Reading the interface between a minibinder and an actinomycete kinase

The target is a serine/threonine protein kinase from Actinomycetes, possibly just one domain of it. Its site is mostly helical, mixing nonpolar side chains with histidines and charged residues.

Target sequence: MTHCPECGAPAEPRSCEELFHALLALDHSRRPPWGPLHGVSVSCFLLQHPSRIPGPDAAPPWSLLHAYLRDGLDGADRRVRHVRRGDSHRGPGGAPAAAPGVAAPALDRPPARFAVTIAEVAGGGDFPAEGFAERVRDWAAATVDAWTSRPG

Starting minibinder, 89 residues: MESEAESNRRFQRIAREVMDEARRYRARNADDDDAGGGERRAALLRFAAAVVARYAKRLSPSQLFWLLVLLDFYFYLYVDDDDDDARRR

The predicted pose of the binder on its target:
């Protein structure tokens, strides 16, 4: 049985890359529940494959997941709007409220595995609408938990 | 034949170049009033098609996929989504 060396998802019947390709198609259809959760899903996928992040810049997906776990989609949406304005360094009332948990991890020693991967979100491979939001929240939580549980 | 390490270093270099190019694309297009929710998707598709055309013979299929994931996330974060559902909330 082969598994992804970064996230740990089984390679069969479909690899994590094949599964994410399918999820992207659903996300870009813009239909609920997939479309509204797109940014959260991509953030989880990137942070579970850190070798594919160019340079040390995990801060955008990391802060998005924290906003989502704290305040749900409203929190994630507010975070995106702040980023788009180009004044994400504004201090009062913005991203600083999440600063203690927002400091992105160094990517040089990633977790060996994650308790929840895209395989669990896929639910047989077609990402069933029923329960999807709950599975994505579990995916986000597992991602943050794995990175914060590392020694160092 | 190229080693895995050499291939990954080349991927990282190309990914950085493409992300820099995406930032420049956004800067040039910030002055064009974008309208409608389709603009983000259309811009992503145009940019992705150009990237595939340029790098398809220089990157593995997996590396191309990851580059497209990075572009998708960039456009999600930094390109306004002005779809016709803007009145929802």
């Amino acid at each position: 049985m082969t598994h992804c060396p970064e996230c740990g998802a089984p390679a069969e019947p479909r690899s994590c890359e094949e599964l994410f390709h399918a999820l992207l198609a659903l996300d870009h259809s813009r239909r609920p529940p997939w479309g509204p959760l797109h940014g959260v899903s991509v953030s989880c996928f990137l942070l579970q494959h850190p070798s594919r992040i160019p340079g040390p810049d995990a801060a955008p997906p990391w802060s998005l997941l924290h906003a989502y776990l704290r305040d749900g989609l409203d929190g994630a949406d507010r975070r995106v709007r702040h980023v788009r304005r180009g004044d994400s360094h504004r201090g009062p009332g913005g991203a600083p409220a999440a600063a203690p948990g927002v400091a992105a991890p160094a990517l040089d020693r990633p977790p060996a595995r994650f308790a929840v991967t895209i395989a669990e979100v896929a639910g047989g491979g077609d990402f069933p609408a029923e329960g999807f939001a709950e599975r994505v929240r579990d995916w986000a939580a597992a991602t943050v938990d794995a990175w914060t549980s590392r020694p160092g | 034949m190229e080693s895995e390490a050499e291939s990954n270093r080349r991927f990282q270099r190309i990914a950085r170049e493409v992300m820099d190019e995406a930032r420049r694309y956004r800067a040039r297009n910030a002055d064009d009033d974008d309208a409608g929710g389709g603009e983000r998707r259309a811009a992503l598709l145009r940019f992705a098609a150009a990237v595939v055309a340029r790098y398809a013979k220089r990157l593995s299929p997996s590396q191309l996929f990851w580059l497209l994931v990075l572009l998708d996330f960039y456009f999600y974060l930094y390109v306004d989504d002005d779809d016709d559902d803007a009145r929802r909330r």

All structures and outcomes here are computed predictions rather than measurements, and real binding may differ. Every edit is in the binder, and each candidate is built on and compared with the current lead, initially the starting design.

Could p.Trp66Phe and p.Leu77Met weaken the interaction? Binder Trp66 hydrogen-bonds to target Glu17 and lies against Phe45, Leu46, His49 and Arg52, while binder Leu77's backbone bonds to target Arg84. Unlikely; they should strengthen it, and this candidate becomes the current lead. Phe66 keeps most of that packing without the hydrogen bond, and Met77 brushes target Leu64 and its surroundings. The smaller ring may fit better, though either edit could be responsible.

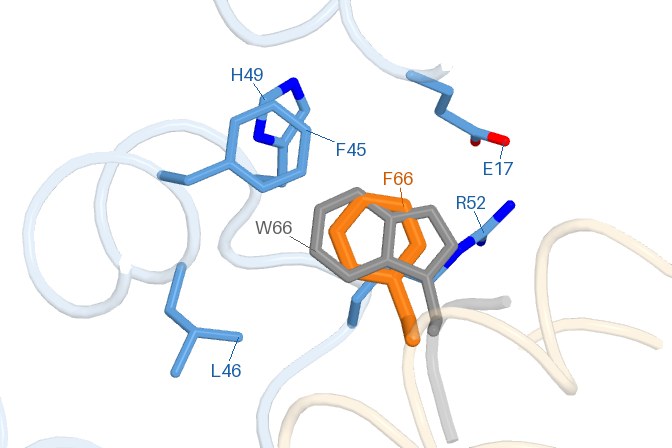
The p.Trp66Phe edit beside target Glu17, Phe45, His49 and Arg52, with the old side chain gray, the new one orange and target residues blue. In every panel, a dashed line is a polar contact in that particular model; some don't hold up in repeat predictions, and the text doesn't count them.

Is the interaction likely to be reinforced by p.Phe11Tyr, p.Tyr78Phe and p.Asp80Pro? Binder Phe11 rests on target Arg52, Tyr78 covers target Pro60 and Val83, and Asp80's backbone bonds to target Arg84. Yes, reinforcement is predicted, and all three edits join the current lead. Tyr11 adds a hydrogen bond to target Arg52's backbone, Phe78 keeps its packing, and Pro80 grazes target Arg84. Plausibly, a hydroxyl suits exposed backbone better than a nonpolar patch, but no edit is tested alone.

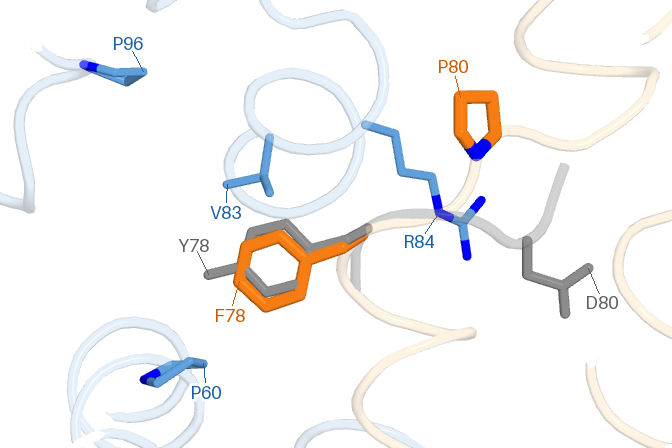
The p.Tyr78Phe and p.Asp80Pro edits with target Pro60, Val83 and Arg84.

True or false: p.Arg26Trp and p.Val69Phe change binding very little? Binder Arg26 bonds to target Val83's backbone, and Val69 sits against target Phe20 and Leu46. False; predicted binding deteriorates sharply. The binder shifts, with Trp26 on target Pro92 and Phe69 on target Leu24. The ring may be too large for valine's space, and the lost hydrogen bond may also matter.

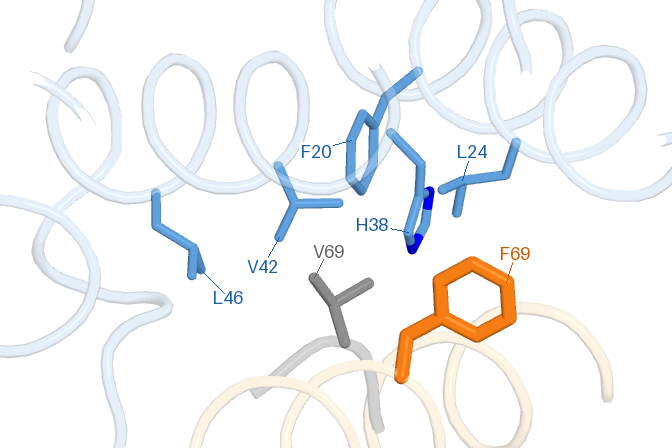
The p.Val69Phe edit among target Phe20, Leu24 and Leu46.

What happens to binding with p.Met19Leu, p.Ala30Arg and p.Asp83Glu? Binder Met19, in helix 1, touches target Asp57, while the other two have no lasting contact. Predicted binding stays put, and so does the current lead. Leu19 still meets target Asp57, and Arg30 and Glu83 find no steady partner, which probably explains the tie.

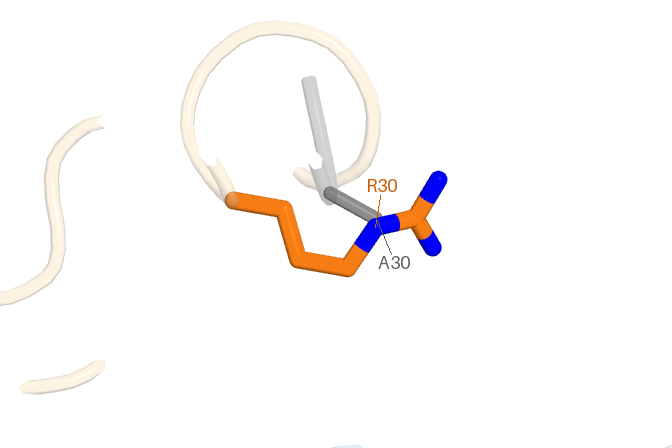
The p.Ala30Arg edit, with no target residue near enough to draw.

How do p.Gln12Leu and p.Met19Leu alter the interaction? Binder Gln12, in helix 1, hydrogen-bonds to the backbone of target Ser51 and Ile53, and Met19 leans on target Asp57. Its modelled strength is essentially unaltered, so neither edit is kept. Leu12 lies along target Arg52, Ile53 and Pro54, and Leu19 retains its contact. This packing, with new hydrogen bonds such as binder Asn8 to target Ser51, may offset the bonds lost.

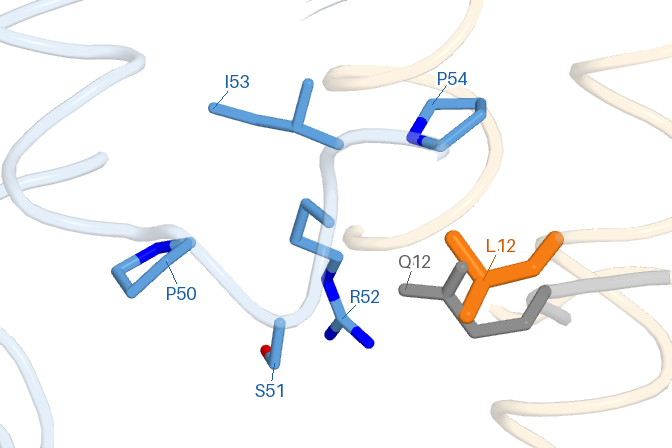
The p.Gln12Leu edit beside target Pro50 through Pro54.

Could p.Gln12Leu, p.Asp33Pro and p.Gly37Ala loosen the binder's hold? Gln12 bonds to the target backbone, whereas binder Asp33, in a loop, and Gly37, in helix 2, lack stable partners. Unlikely; binding should stay similar, and the current lead stands. Leu12 meets target Arg52 and Pro54, and binder Asn8 bonds to target Ser51 and Arg52, again suggesting compensation. Pro33 and Ala37 remain unengaged.

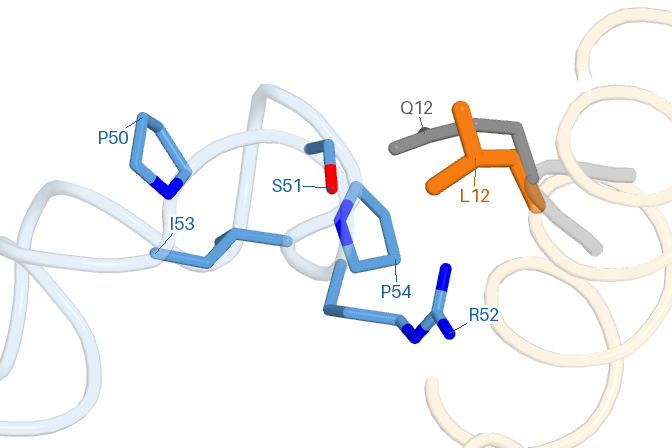
The p.Gln12Leu edit with target Ser51, Arg52, Ile53 and Pro54.

Are p.Ala30Arg and p.Asp81Thr likely to reinforce the interaction? Binder Ala30 has no steady contact, and loop residue Asp81 only skims target Arg84. No, it is predicted to stay much as it is, and the edits are dropped. Arg30 and Thr81 engage the target no more than their predecessors, so both positions appear peripheral.

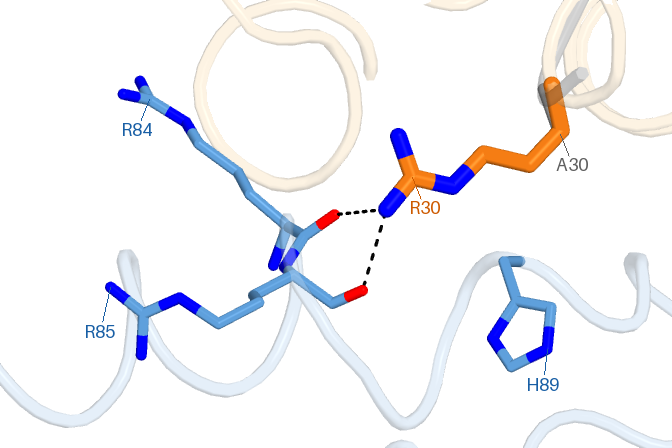
The p.Ala30Arg edit with target Arg84, Arg85 and His89.

True or false: pairing p.Gln12Leu with p.Ala30Arg changes binding very little? Of the two old residues, only Gln12 holds the target, through the backbone of its Ser51 and Ile53. True, by prediction, and the current lead stays. Leu12 again covers target Arg52 and Pro54, binder Asn8 bonds to target Ser51, and Arg30 stays free. The exchange seems an even trade.

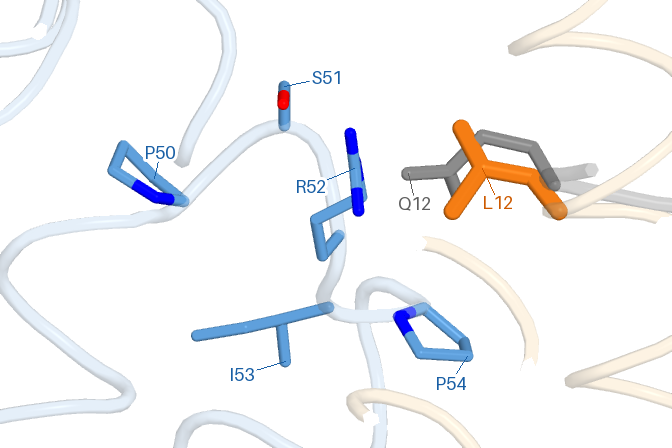
The p.Gln12Leu edit alongside target Ser51, Arg52 and Pro54.

What happens if p.Met19Phe and p.Phe78Ala are introduced? Binder Met19 touches target Asp57, and Phe78, at the end of helix 3, covers target Pro60 and Val83. Predicted binding decreases greatly, and the candidate is discarded. Phe19 meets target Pro54, Ala78 makes no steady contact, and binder Phe66, Phe73 and Tyr76 each lose some packing. Uncovering the nonpolar patch is a likely cost, although the ring at position 19 may contribute.

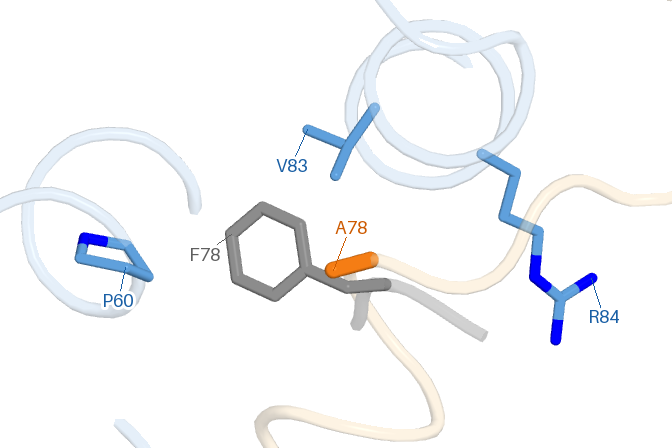
The p.Phe78Ala edit with target Pro60, Val83 and Arg84.

How do p.Gln63Thr, p.Asp72Thr and p.Asp84Glu alter the interaction? Binder Gln63 grazes target Arg52, Asp72 grazes target His28 and His38, and Asp84, in helix 4, forms a salt bridge with target Arg84. The modelled interaction is greatly diminished, so the current lead remains. The binder shifts, and none of the new residues holds the target. Losing the bridge may matter, as may placing two threonines, which are poor helix formers, in helix 3.

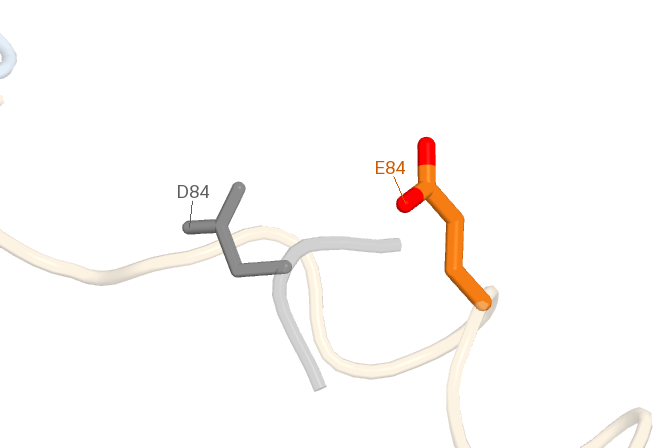
The p.Asp84Glu edit, with the old binder laid onto the new pose and no target residue close enough to draw.

Could p.Phe65His and p.Val79Asp weaken the interaction? Binder Phe65, in helix 3, lies on target Phe20 and Leu24, and loop residue Val79 brushes target Arg84. Yes, severe weakening is predicted, and neither edit is kept. His65 hydrogen-bonds to target His21 and Asp79 forms a salt bridge with target Arg84, but the binder moves. The new polar contacts may not repay the loss of phenylalanine's nonpolar packing.

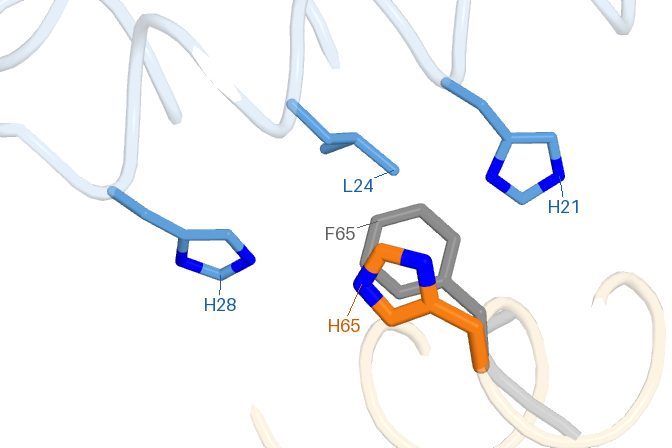
The p.Phe65His edit with target His21, Leu24 and His28, the old binder laid onto the new pose.

Is the interaction likely to be reinforced by p.Asp72Ala, p.Asp81Lys and p.Arg87Lys? Binder Asp72 lightly touches target His28 and His38, Asp81 skims target Arg84, and Arg87 has no stable partner. No, about the same binding is expected, and the current lead holds. None of the replacements makes lasting contact, so those light touches look dispensable. Losing Asp72's charge therefore probably does not explain the earlier drop.

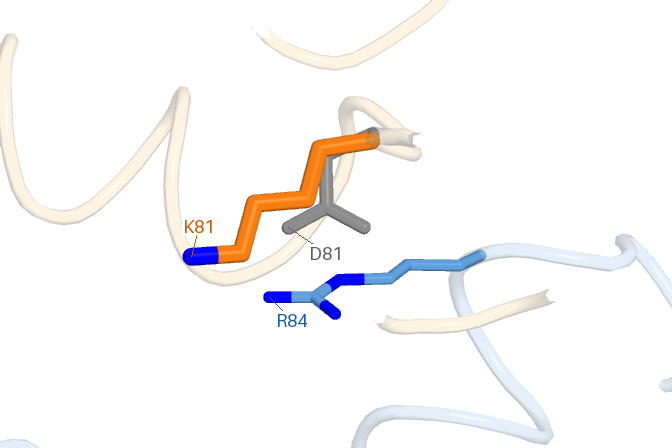
The p.Asp81Lys edit with target Arg84.

True or false: p.Tyr11Asp, p.Gln63Glu and p.Phe66Arg change binding very little? All three old residues touch target Arg52, Gln63 only faintly, and Phe66 also meets target Glu17, Phe45 and His49. False; predicted binding deteriorates drastically, and the candidate is dropped. The binder cannot be placed reliably, so its contacts are unknown. Replacing two interface rings with charges is a plausible cause.

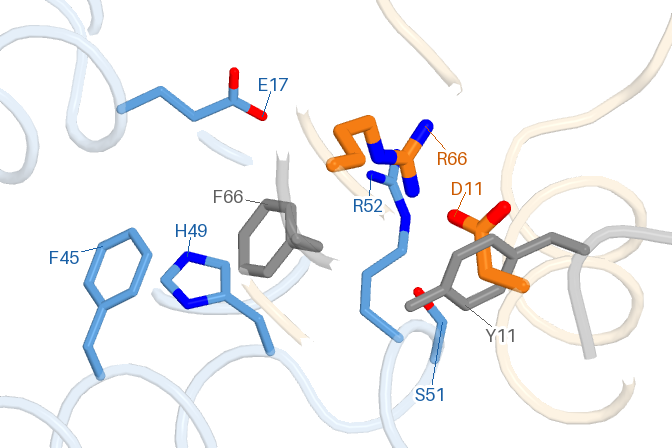
The p.Phe66Arg and p.Tyr11Asp edits laid onto the earlier pose, with target Glu17, Phe45, His49 and Arg52.

What happens to binding with p.Arg40Lys, p.Phe66Asp and p.Leu70Val? Binder Arg40 lies near the similarly charged target Arg84, Phe66 nestles among target Glu17, Phe45, His49 and Arg52, and Leu70 touches target Leu46. Computed binding falls steeply, leaving the current lead in place. Lys40 has no steady contact, and Val70 meets target Pro54. Asp66 forms a salt bridge with target Arg52, but lost ring packing and repulsion from target Glu17 may outweigh it.

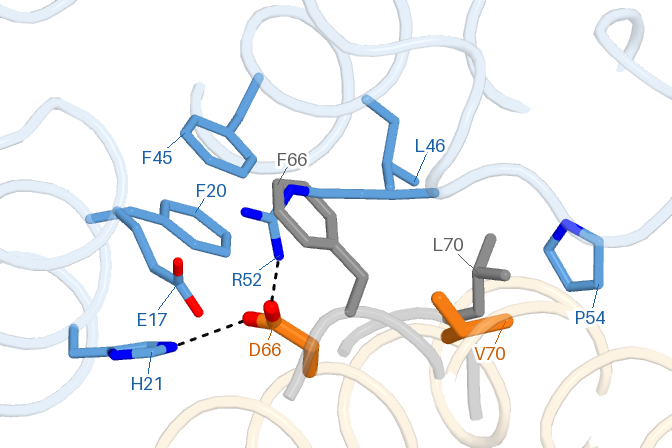
The p.Phe66Asp and p.Leu70Val edits with target Glu17, Phe45, Leu46, Arg52 and Pro54.

How do p.Gln12Trp, p.Ser62Asn and p.Arg88Tyr alter the interaction? Binder Gln12 bonds to the target backbone, Ser62 bonds to target Glu17 and Arg52, and Arg88 grazes target Arg84. The predicted interaction is diminished, and the edits are not kept. Trp12 only brushes target Ser51, Asn62 keeps serine's partners, and Tyr88 meets target Arg85. Unlike leucine, tryptophan may surrender glutamine's bonds without compensating packing, though the other edits could contribute.

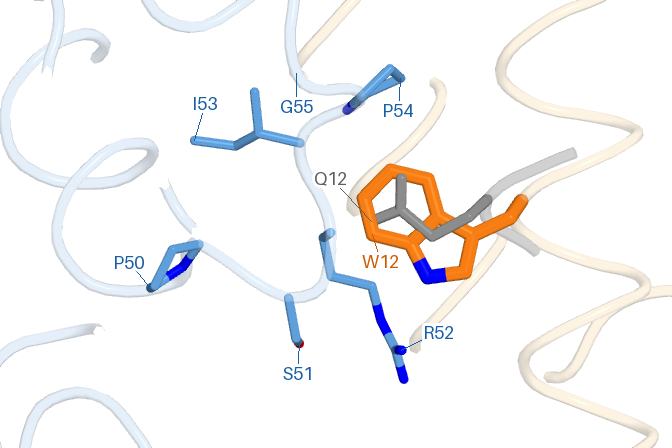
The p.Gln12Trp edit beside target Pro50 through Gly55.

The best design overall is the second candidate, carrying p.Phe11Tyr, p.Trp66Phe, p.Leu77Met, p.Tyr78Phe and p.Asp80Pro.

Final sequence: MESEAESNRRYQRIAREVMDEARRYRARNADDDDAGGGERRAALLRFAAAVVARYAKRLSPSQLFFLLVLLDFYFYMFVPDDDDDARRR

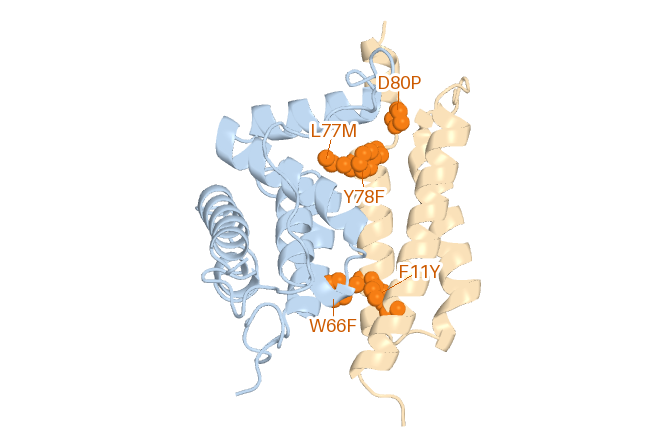
The final complex, with the target pale blue, the binder pale orange and side chains that differ from the start as orange spheres.

The predictions favor a largely nonpolar face on binder helix 3: Phe65 on target Phe20 and Leu24, Phe66 against target Phe45 and His49, a compact Val69, and Phe78 on target Pro60 and Val83. Binder Leu70, Met77 and the unedited Phe73 and Tyr76 complete that face.

Around it, the favored design supplies polar partners: Tyr11 and Arg26 for the target backbone, Ser62 for target Glu17 and Arg52, Arg23 for target Asp57, and Asp84 for target Arg84. Binder position 12 accepts glutamine or leucine, and position 19 methionine or leucine. Although edits always come in groups, the predictions argue against charge at binder position 66, histidine at 65, bulky rings at 12 or 69, and alanine at 78. A new salt bridge appears to be poor payment for lost aromatic packing.